The surface covered by this nanobody, on a histidine phosphatase family protein from Bacteroidota, consisted mainly of a helical face bearing charged and nonpolar side chains, a neighbouring strand and nearby loops.

Target sequence: MRSKKIYILRHGETEFNKRGIVQGKGIDSSLNERGREQRQAFFEAYKNIPFDIVYTSVLKRTVETIQPFLELGIPAEQYEALNEIGWGVHEGRSNAEQGDFFEKALAQWRQGNTDLSLEGGESPNEVQARLKSFTQKLIAGKEETILICSHGRAMRIFLCHLLHYPLSCMDAFPHANTGLYLLHYHNTFSAALYNDISHLTND

Starting nanobody: EVQLVESGGGLVQPGGSLTLSCAASGFTVSSALMAWYRQAPGKKRELVAFITRSGSTSYMDSVKGRFTISRDNAKNSVYLQMNSLRAEDTAVYYCAAYLVRGGGSSWGQGTLVTVSS

Computed backbone of the complex, before any changes:
Amino acid sequence: MRSKKIYILRHGETEFNKRGIVQGKGIDSSLNERGREQRQAFFEAYKNIPFDIVYTSVLKRTVETIQPFLELGIPAEQYEALNEIGWGVHEGRSNAEQGDFFEKALAQWRQGNTDLSLEGGESPNEVQARLKSFTQKLIAGKEETILICSHGRAMRIFLCHLLHYPLSCMDAFPHANTGLYLLHYHNTFSAALYNDISHLTND
Amino acid sequence: EVQLVESGGGLVQPGGSLTLSCAASGFTVSSALMAWYRQAPGKKRELVAFITRSGSTSYMDSVKGRFTISRDNAKNSVYLQMNSLRAEDTAVYYCAAYLVRGGGSSWGQGTLVTVSS
Repeated sequence: MRSKKIYILRHGETEFNKRGIVQGKGIDSSLNERGREQRQAFFEAYKNIPFDIVYTSVLKRTVETIQPFLELGIPAEQYEALNEIGWGVHEGRSNAEQGDFFEKALAQWRQGNTDLSLEGGESPNEVQARLKSFTQKLIAGKEETILICSHGRAMRIFLCHLLHYPLSCMDAFPHANTGLYLLHYHNTFSAALYNDISHLTND
Repeated sequence: EVQLVESGGGLVQPGGSLTLSCAASGFTVSSALMAWYRQAPGKKRELVAFITRSGSTSYMDSVKGRFTISRDNAKNSVYLQMNSLRAEDTAVYYCAAYLVRGGGSSWGQGTLVTVSS
């Protein structure tokens, strides 16, 4: 019976985050200066954890966030399953350009209508489906201490999936850029840290 | 068996250019995160550039605008075009691959770049 410690990290801040511009899986932005500071703070706090492997999405902001661990020589793999939700036609639009269409979609998801997507985007159910196959690999693998870097909406859906909450509850899982969840796995998942940002503050 | 073989290093004057090549075997370069690292004597190894499986690129700040990472799937190779070379670019350059499905990571043996007048 194999126990695992799973560190799940949201990527560092991008300029799109700072400006309130929707990113999704179709926007492949880089960390801004604050995001690089957040990455360094996370690395300083966690560099001595004996990670067996790092998993990222295929979007460069997740790779950039864990880049110091690559420089230590920790193995890494990329998975499309860990990509941000596709926001479709809204990707790259500011809050002012969105109108209330985005807020209406979120309200529908909170009511349990999680098959609903924005035009050209993904539904929460579609994101969960791709994360389900990744979870099977995660559980079946021999790695015991794992760092995962993913995205805000994808992580909310992932946490619902791992902890067995309905997707309508996804907004119960807050996270900042480089906010950290620590999960323990022993036949089932349990949470040990919730959106921990202590690495971003002084002692 | 996964192998990475770097070539194209050498001595070059400041302001000059070099192209580094990384020939891969045992996997397809488009299926991996491919990266160039460098290590100068007495310095920590640093990531210079990477190209993701989807083809997105990223660069360290000091080389942005001067270096270009690219991938040629037909030749199963990754390149680092280095322009406007400076003395601080002197290092051993390493190609690395980060595979999926338990393939782990692989490194080449390195190629030396010396920027000196």

Every structure and binding effect described here was computed, and none was measured. Numbering runs sequentially along each chain and follows no antibody scheme.

## Step 1: position 56

The likely effect of p.Ser56Asp in CDR2 was much weaker predicted binding. Serine had hydrogen-bonded to target Asp28, whereas the variant could not be placed reliably. A larger, negative side chain probably fitted badly beside that carboxylate. The starting design remained the current lead.

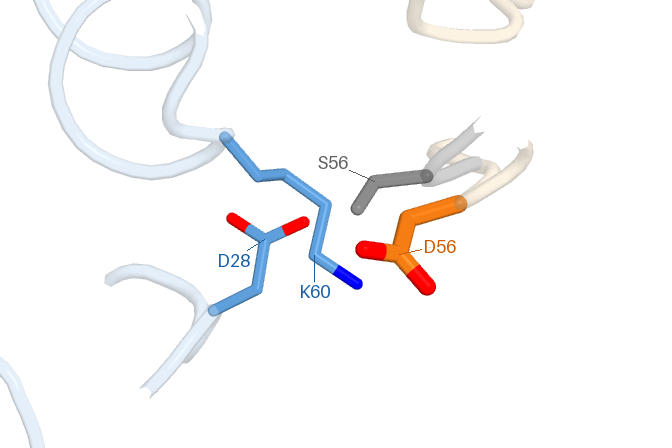
The p.Ser56Asp swap beside target Asp28 and Lys60, with the old side chain gray, the new one orange and target residues blue. Only one of the repeated predictions is pictured each time, with dashes for its possible hydrogen bonds; the text follows the consensus of the predictions, so the two can differ.

## Step 2: position 99

My guess from the models was that p.Leu99Gly in CDR3 greatly strengthened binding. Leucine had only grazed target Ala76 and Glu77, while glycine formed a backbone-to-backbone hydrogen bond with Ala76. Binder Tyr98 gained a hydrogen bond to the backbone of target Leu70, although binder Leu47 lost its backbone bond to target Glu71, and binder Arg101 and Gly102 lost theirs to Glu77. Glycine's flexibility may have let the loop settle against the strand. This variant became the current lead.

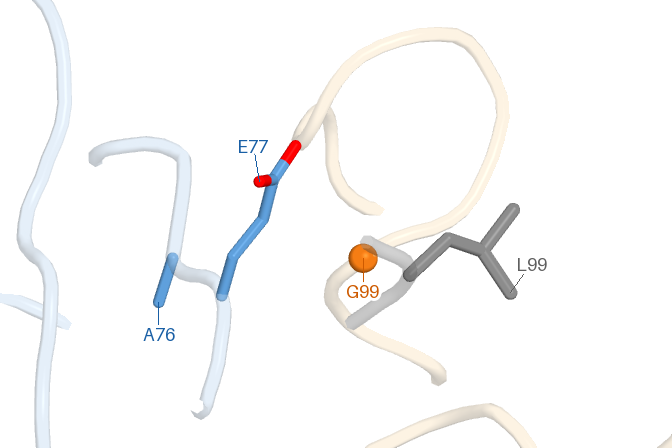
The p.Leu99Gly swap with target Ala76 and Glu77.

## Step 3: position 33

Modelling p.Leu33Val in CDR1 suggested far poorer binding to the target. Leucine had rested against target Val63 and Gln78, and with valine no dependable complex emerged. The shorter, beta-branched side chain probably could not reach that patch. Leu33 stayed.

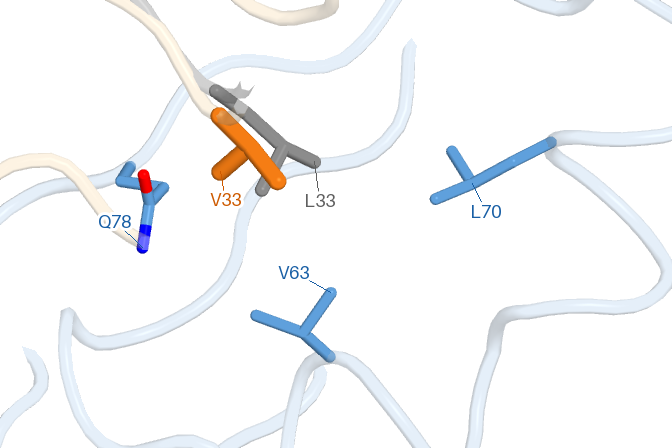
The p.Leu33Val swap with target Val63, Leu70 and Gln78.

## Step 4: positions 53 and 57

The predicted effect of p.Arg53Ile with p.Thr57Asp, both in CDR2, was stronger binding. Isoleucine gave up arginine's salt bridge to target Glu80 and its side-chain hydrogen bond to the backbone of target Gln78. It kept the packing and its own backbone bond to Gln78, and added nonpolar contact with target Val58. Asp57 preserved threonine's backbone hydrogen bond to target Lys60, whose positive charge may have suited it. Neither swap was tested alone, so the gain belonged to the pair, and both entered the current lead.

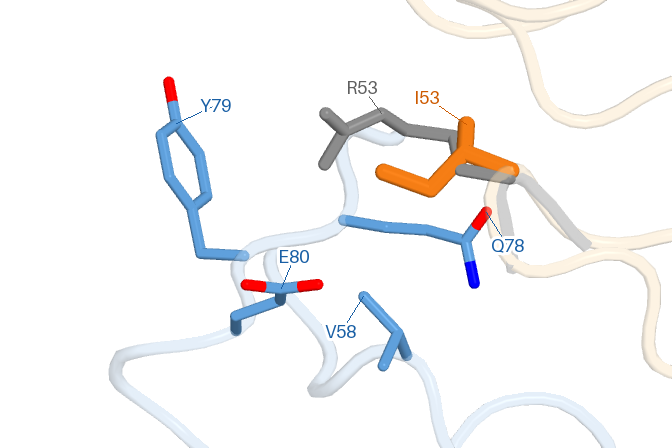
The p.Arg53Ile swap with target Val58, Gln78, Tyr79 and Glu80.

## Step 5: position 52

My reading of the prediction was that p.Thr52Ser in CDR2 weakened binding. Threonine had packed against target Gln78, but serine only brushed that residue and target Val58. Both side chains carry a hydroxyl, so threonine's methyl group seemed to supply the useful packing. Thr52 was kept.

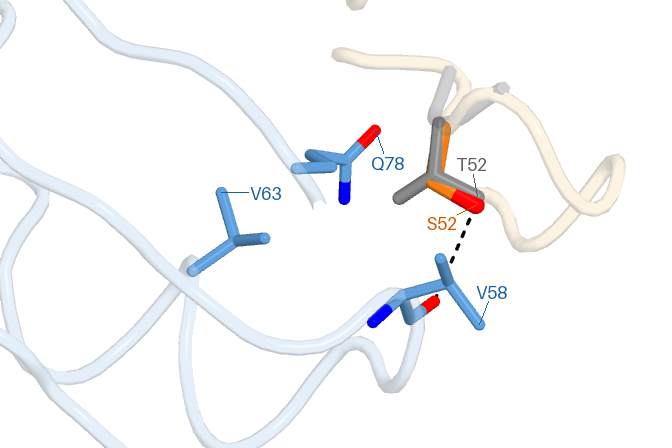
The p.Thr52Ser swap with target Val58, Val63 and Gln78.

## Step 6: position 50

Modelling p.Phe50Tyr in CDR2 suggested much poorer binding. The phenyl ring had lain across target Lys60, Val63 and Glu64, and the variant found no convincing position on the target. There was probably little room for a hydroxyl at the ring's tip. The swap was dropped.

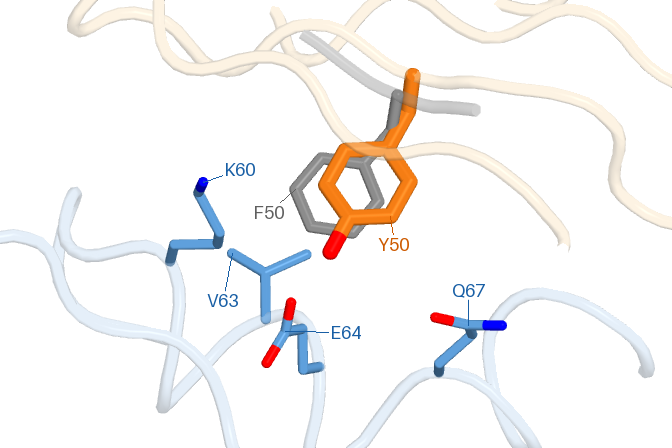
The p.Phe50Tyr swap with target Lys60, Val63, Glu64 and Gln67.

## Step 7: position 56

The computed effect of p.Ser56Tyr was that binding became far weaker. Where serine had bonded to target Asp28, tyrosine left the whole arrangement uncertain. Since an acid and a neutral aromatic had both fared badly, limited space was a plausible common cause. The current lead stood.

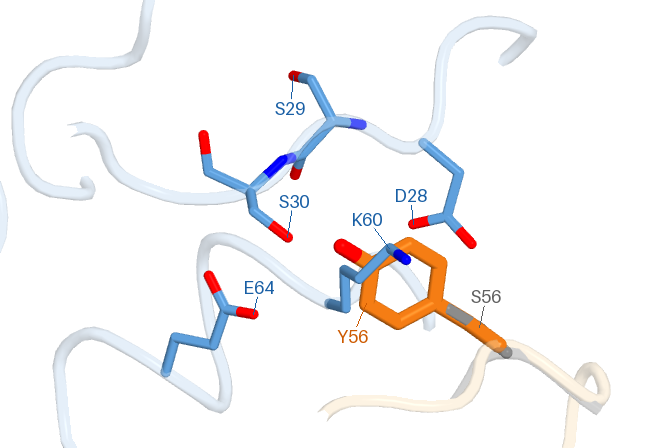
The p.Ser56Tyr variant laid onto the earlier design's pose, with target Asp28, Ser29, Ser30, Lys60 and Glu64.

## Step 8: position 101

My guess from the calculation was that p.Arg101Ser in CDR3 weakened binding. Neither residue held a persistent contact with the target in this background, so the contacts did not explain the loss. Arg101 was retained.

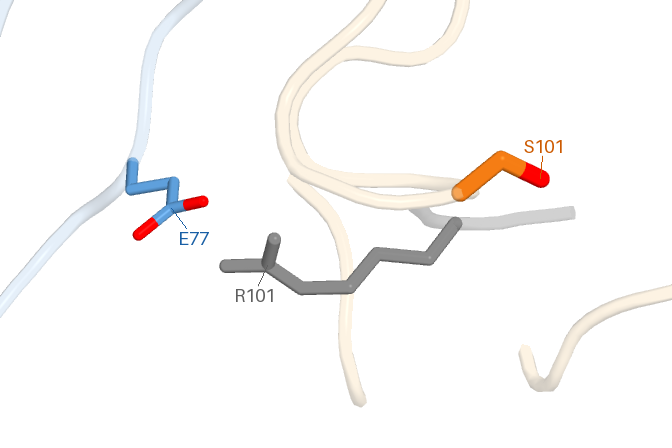
The p.Arg101Ser swap with target Glu77.

## Step 9: positions 98 and 100

Modelling p.Tyr98Phe together with p.Val100Thr in CDR3 suggested poorer binding. Phenylalanine still leaned on target Leu70 but, lacking a hydroxyl, lost the hydrogen bond to its backbone. Packing against target Ala76 also disappeared, as did that between binder Thr52 and target Gln78. Position 100 made no lasting contact with either side chain. The swap at 98 looked the likelier cause, though it was not isolated, and neither was kept.

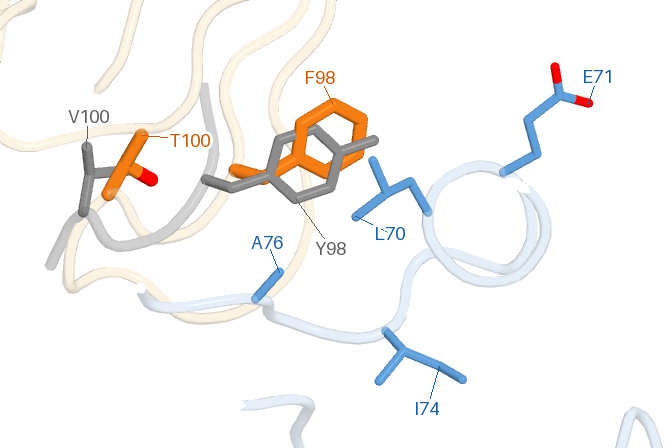
The p.Tyr98Phe and p.Val100Thr swaps with target Leu70, Glu71, Ile74 and Ala76.

## Step 10: position 56

The predicted effect of p.Ser56Gly was stronger binding. Glycine surrendered the hydrogen bond to target Asp28 and only skimmed that residue and target Lys60, so no new bond accounted for the gain. Alongside the aspartate and tyrosine results, this implied that small size or backbone freedom mattered more than serine's bond. Gly56 joined the current lead.

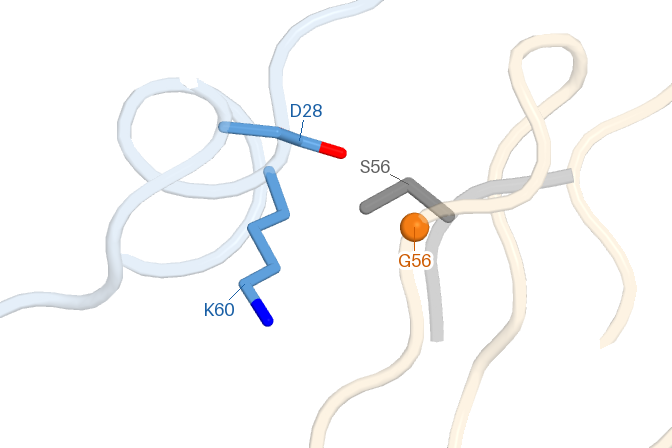
The p.Ser56Gly swap with target Asp28 and Lys60.

## Step 11: position 52

My reading of the models was that p.Thr52Asp weakened binding severely. Threonine now sat against both Lys60 and Gln78 of the target, while aspartate yielded no trustworthy complex. Like serine, it lacked the methyl group, and it may also have forced a charge into a partly buried spot. Thr52 stayed.

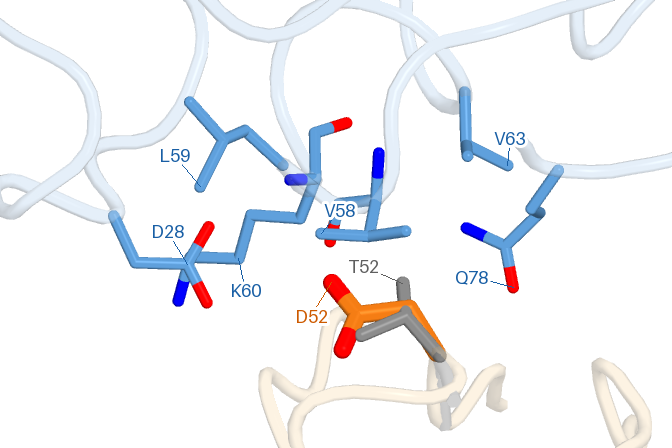
The p.Thr52Asp variant laid onto the earlier design's pose, with target Asp28, Val58, Leu59, Lys60, Val63 and Gln78.

## Step 12: position 53

Modelling p.Ile53Val suggested essentially unchanged binding. Valine retained the packing and backbone hydrogen bond to target Gln78 but no longer packed against target Val58, a contact that apparently added little. The current lead kept isoleucine.

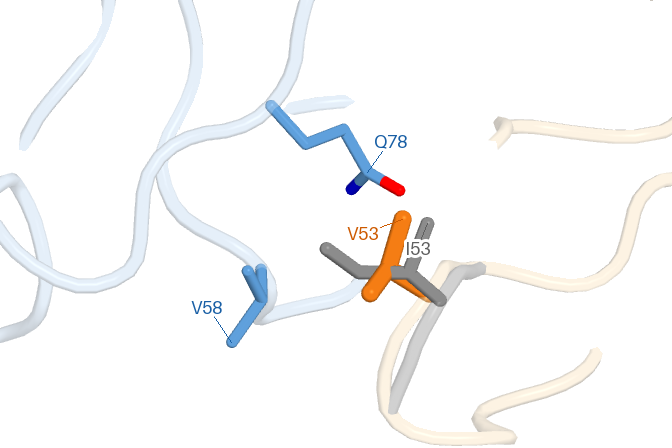
The p.Ile53Val swap with target Val58 and Gln78.

## Step 13: positions 31 and 98

The expected effect of p.Ser31Asp in CDR1 with p.Tyr98Phe in CDR3 was weaker binding. Position 31 had no stable target contact before or after. Phe98 again kept its packing with target Leu70 while losing the hydrogen bond and the contact with target Ala76, although binder Leu47 regained its backbone bond to target Glu71. The repeated loss pointed to the shared swap at 98 without proving it responsible. Both swaps were set aside.

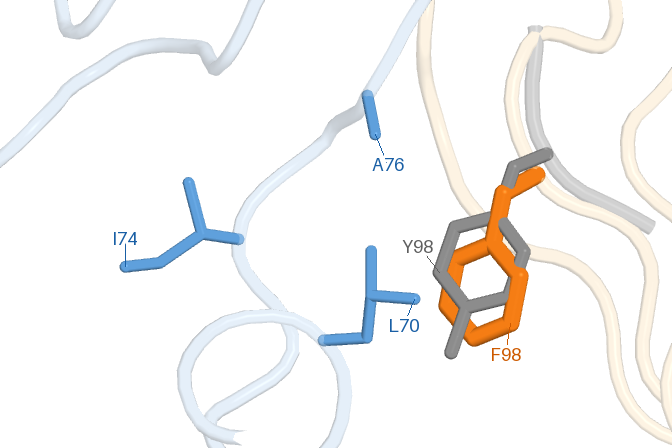
The p.Tyr98Phe swap with target Leu70, Ile74 and Ala76.

## Step 14: position 50

My guess from the prediction was that p.Phe50Tyr, now made alongside Gly56, greatly weakened binding. Tyrosine lay against target Val63 and Gln67 and hydrogen-bonded to Gln67 and the backbone of target Glu64, but lost phenylalanine's packing with target Lys60 and Glu64. Binder Leu33 gained contact with target Leu70, while binder Tyr37 lost its packing with target Glu71. Accommodating the hydroxyl apparently shifted the ring at a cost the new bonds did not repay. Phe50 remained.

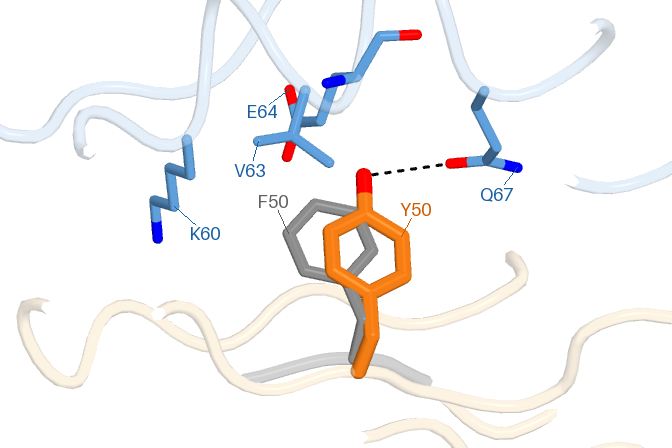
The p.Phe50Tyr swap beside target Lys60, Val63, Glu64 and Gln67.

## Step 15: position 50

Modelling p.Phe50Leu suggested poorer binding to the target. Leucine maintained contact with target Val63 but lost Lys60 and Glu64, probably because it could not span the helix as a flat ring did. The current lead was unchanged.

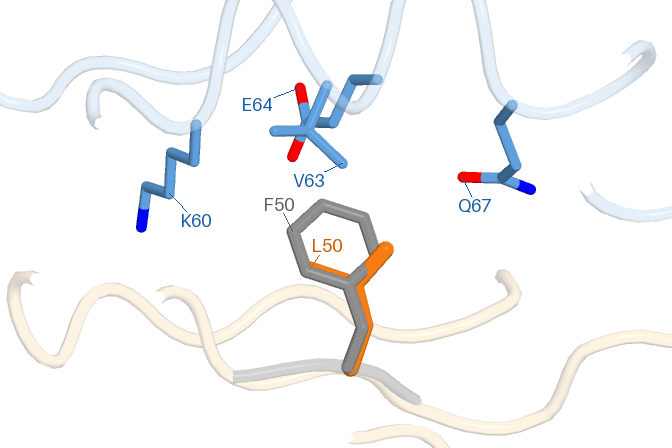
The p.Phe50Leu swap with target Lys60, Val63, Glu64 and Gln67.

## The resulting design

The top-ranked variant carried p.Arg53Ile, p.Ser56Gly, p.Thr57Asp and p.Leu99Gly. Its predicted binding was far better than that of the start, and its interface was modelled with confidence.

Final sequence: EVQLVESGGGLVQPGGSLTLSCAASGFTVSSALMAWYRQAPGKKRELVAFITISGGDSYMDSVKGRFTISRDNAKNSVYLQMNSLRAEDTAVYYCAAYGVRGGGSSWGQGTLVTVSS

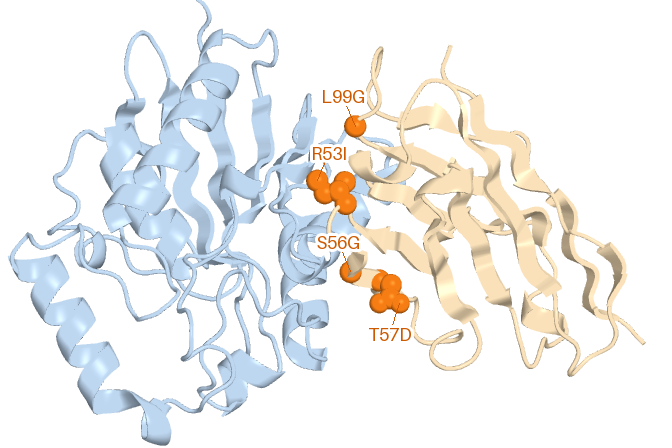
The whole final complex, with the target pale blue, the binder pale orange and side chains that differ from the start as orange spheres.

## What the predictions favored

Against the target's helical face, the predictions favored closely fitted nonpolar side chains, with binder Phe50 across Lys60, Val63 and Glu64, and binder Leu33 between Val63 and the strand's Gln78. Binder Tyr37 and Leu47 covered target Glu71, while binder Ser54 and Ser58 hydrogen-bonded to the target's Val58 backbone and Glu64 respectively, though none of these was varied. Binder Lys64 lay near the like charge of target Arg36, a possible liability that went untested.

In CDR2, the models preferred threonine at 52, isoleucine or valine at 53 in the company of Asp57, and glycine at 56. In CDR3, they favored Tyr98 and Gly99, which bonded to the target backbone at Leu70 and Ala76, and, for unclear reasons, Arg101. They argued against shortening Leu33, adding a hydroxyl to Phe50 or removing its ring, trimming or charging Thr52, placing bulk or an acid at 56 and, less certainly, removing the hydroxyl of Tyr98.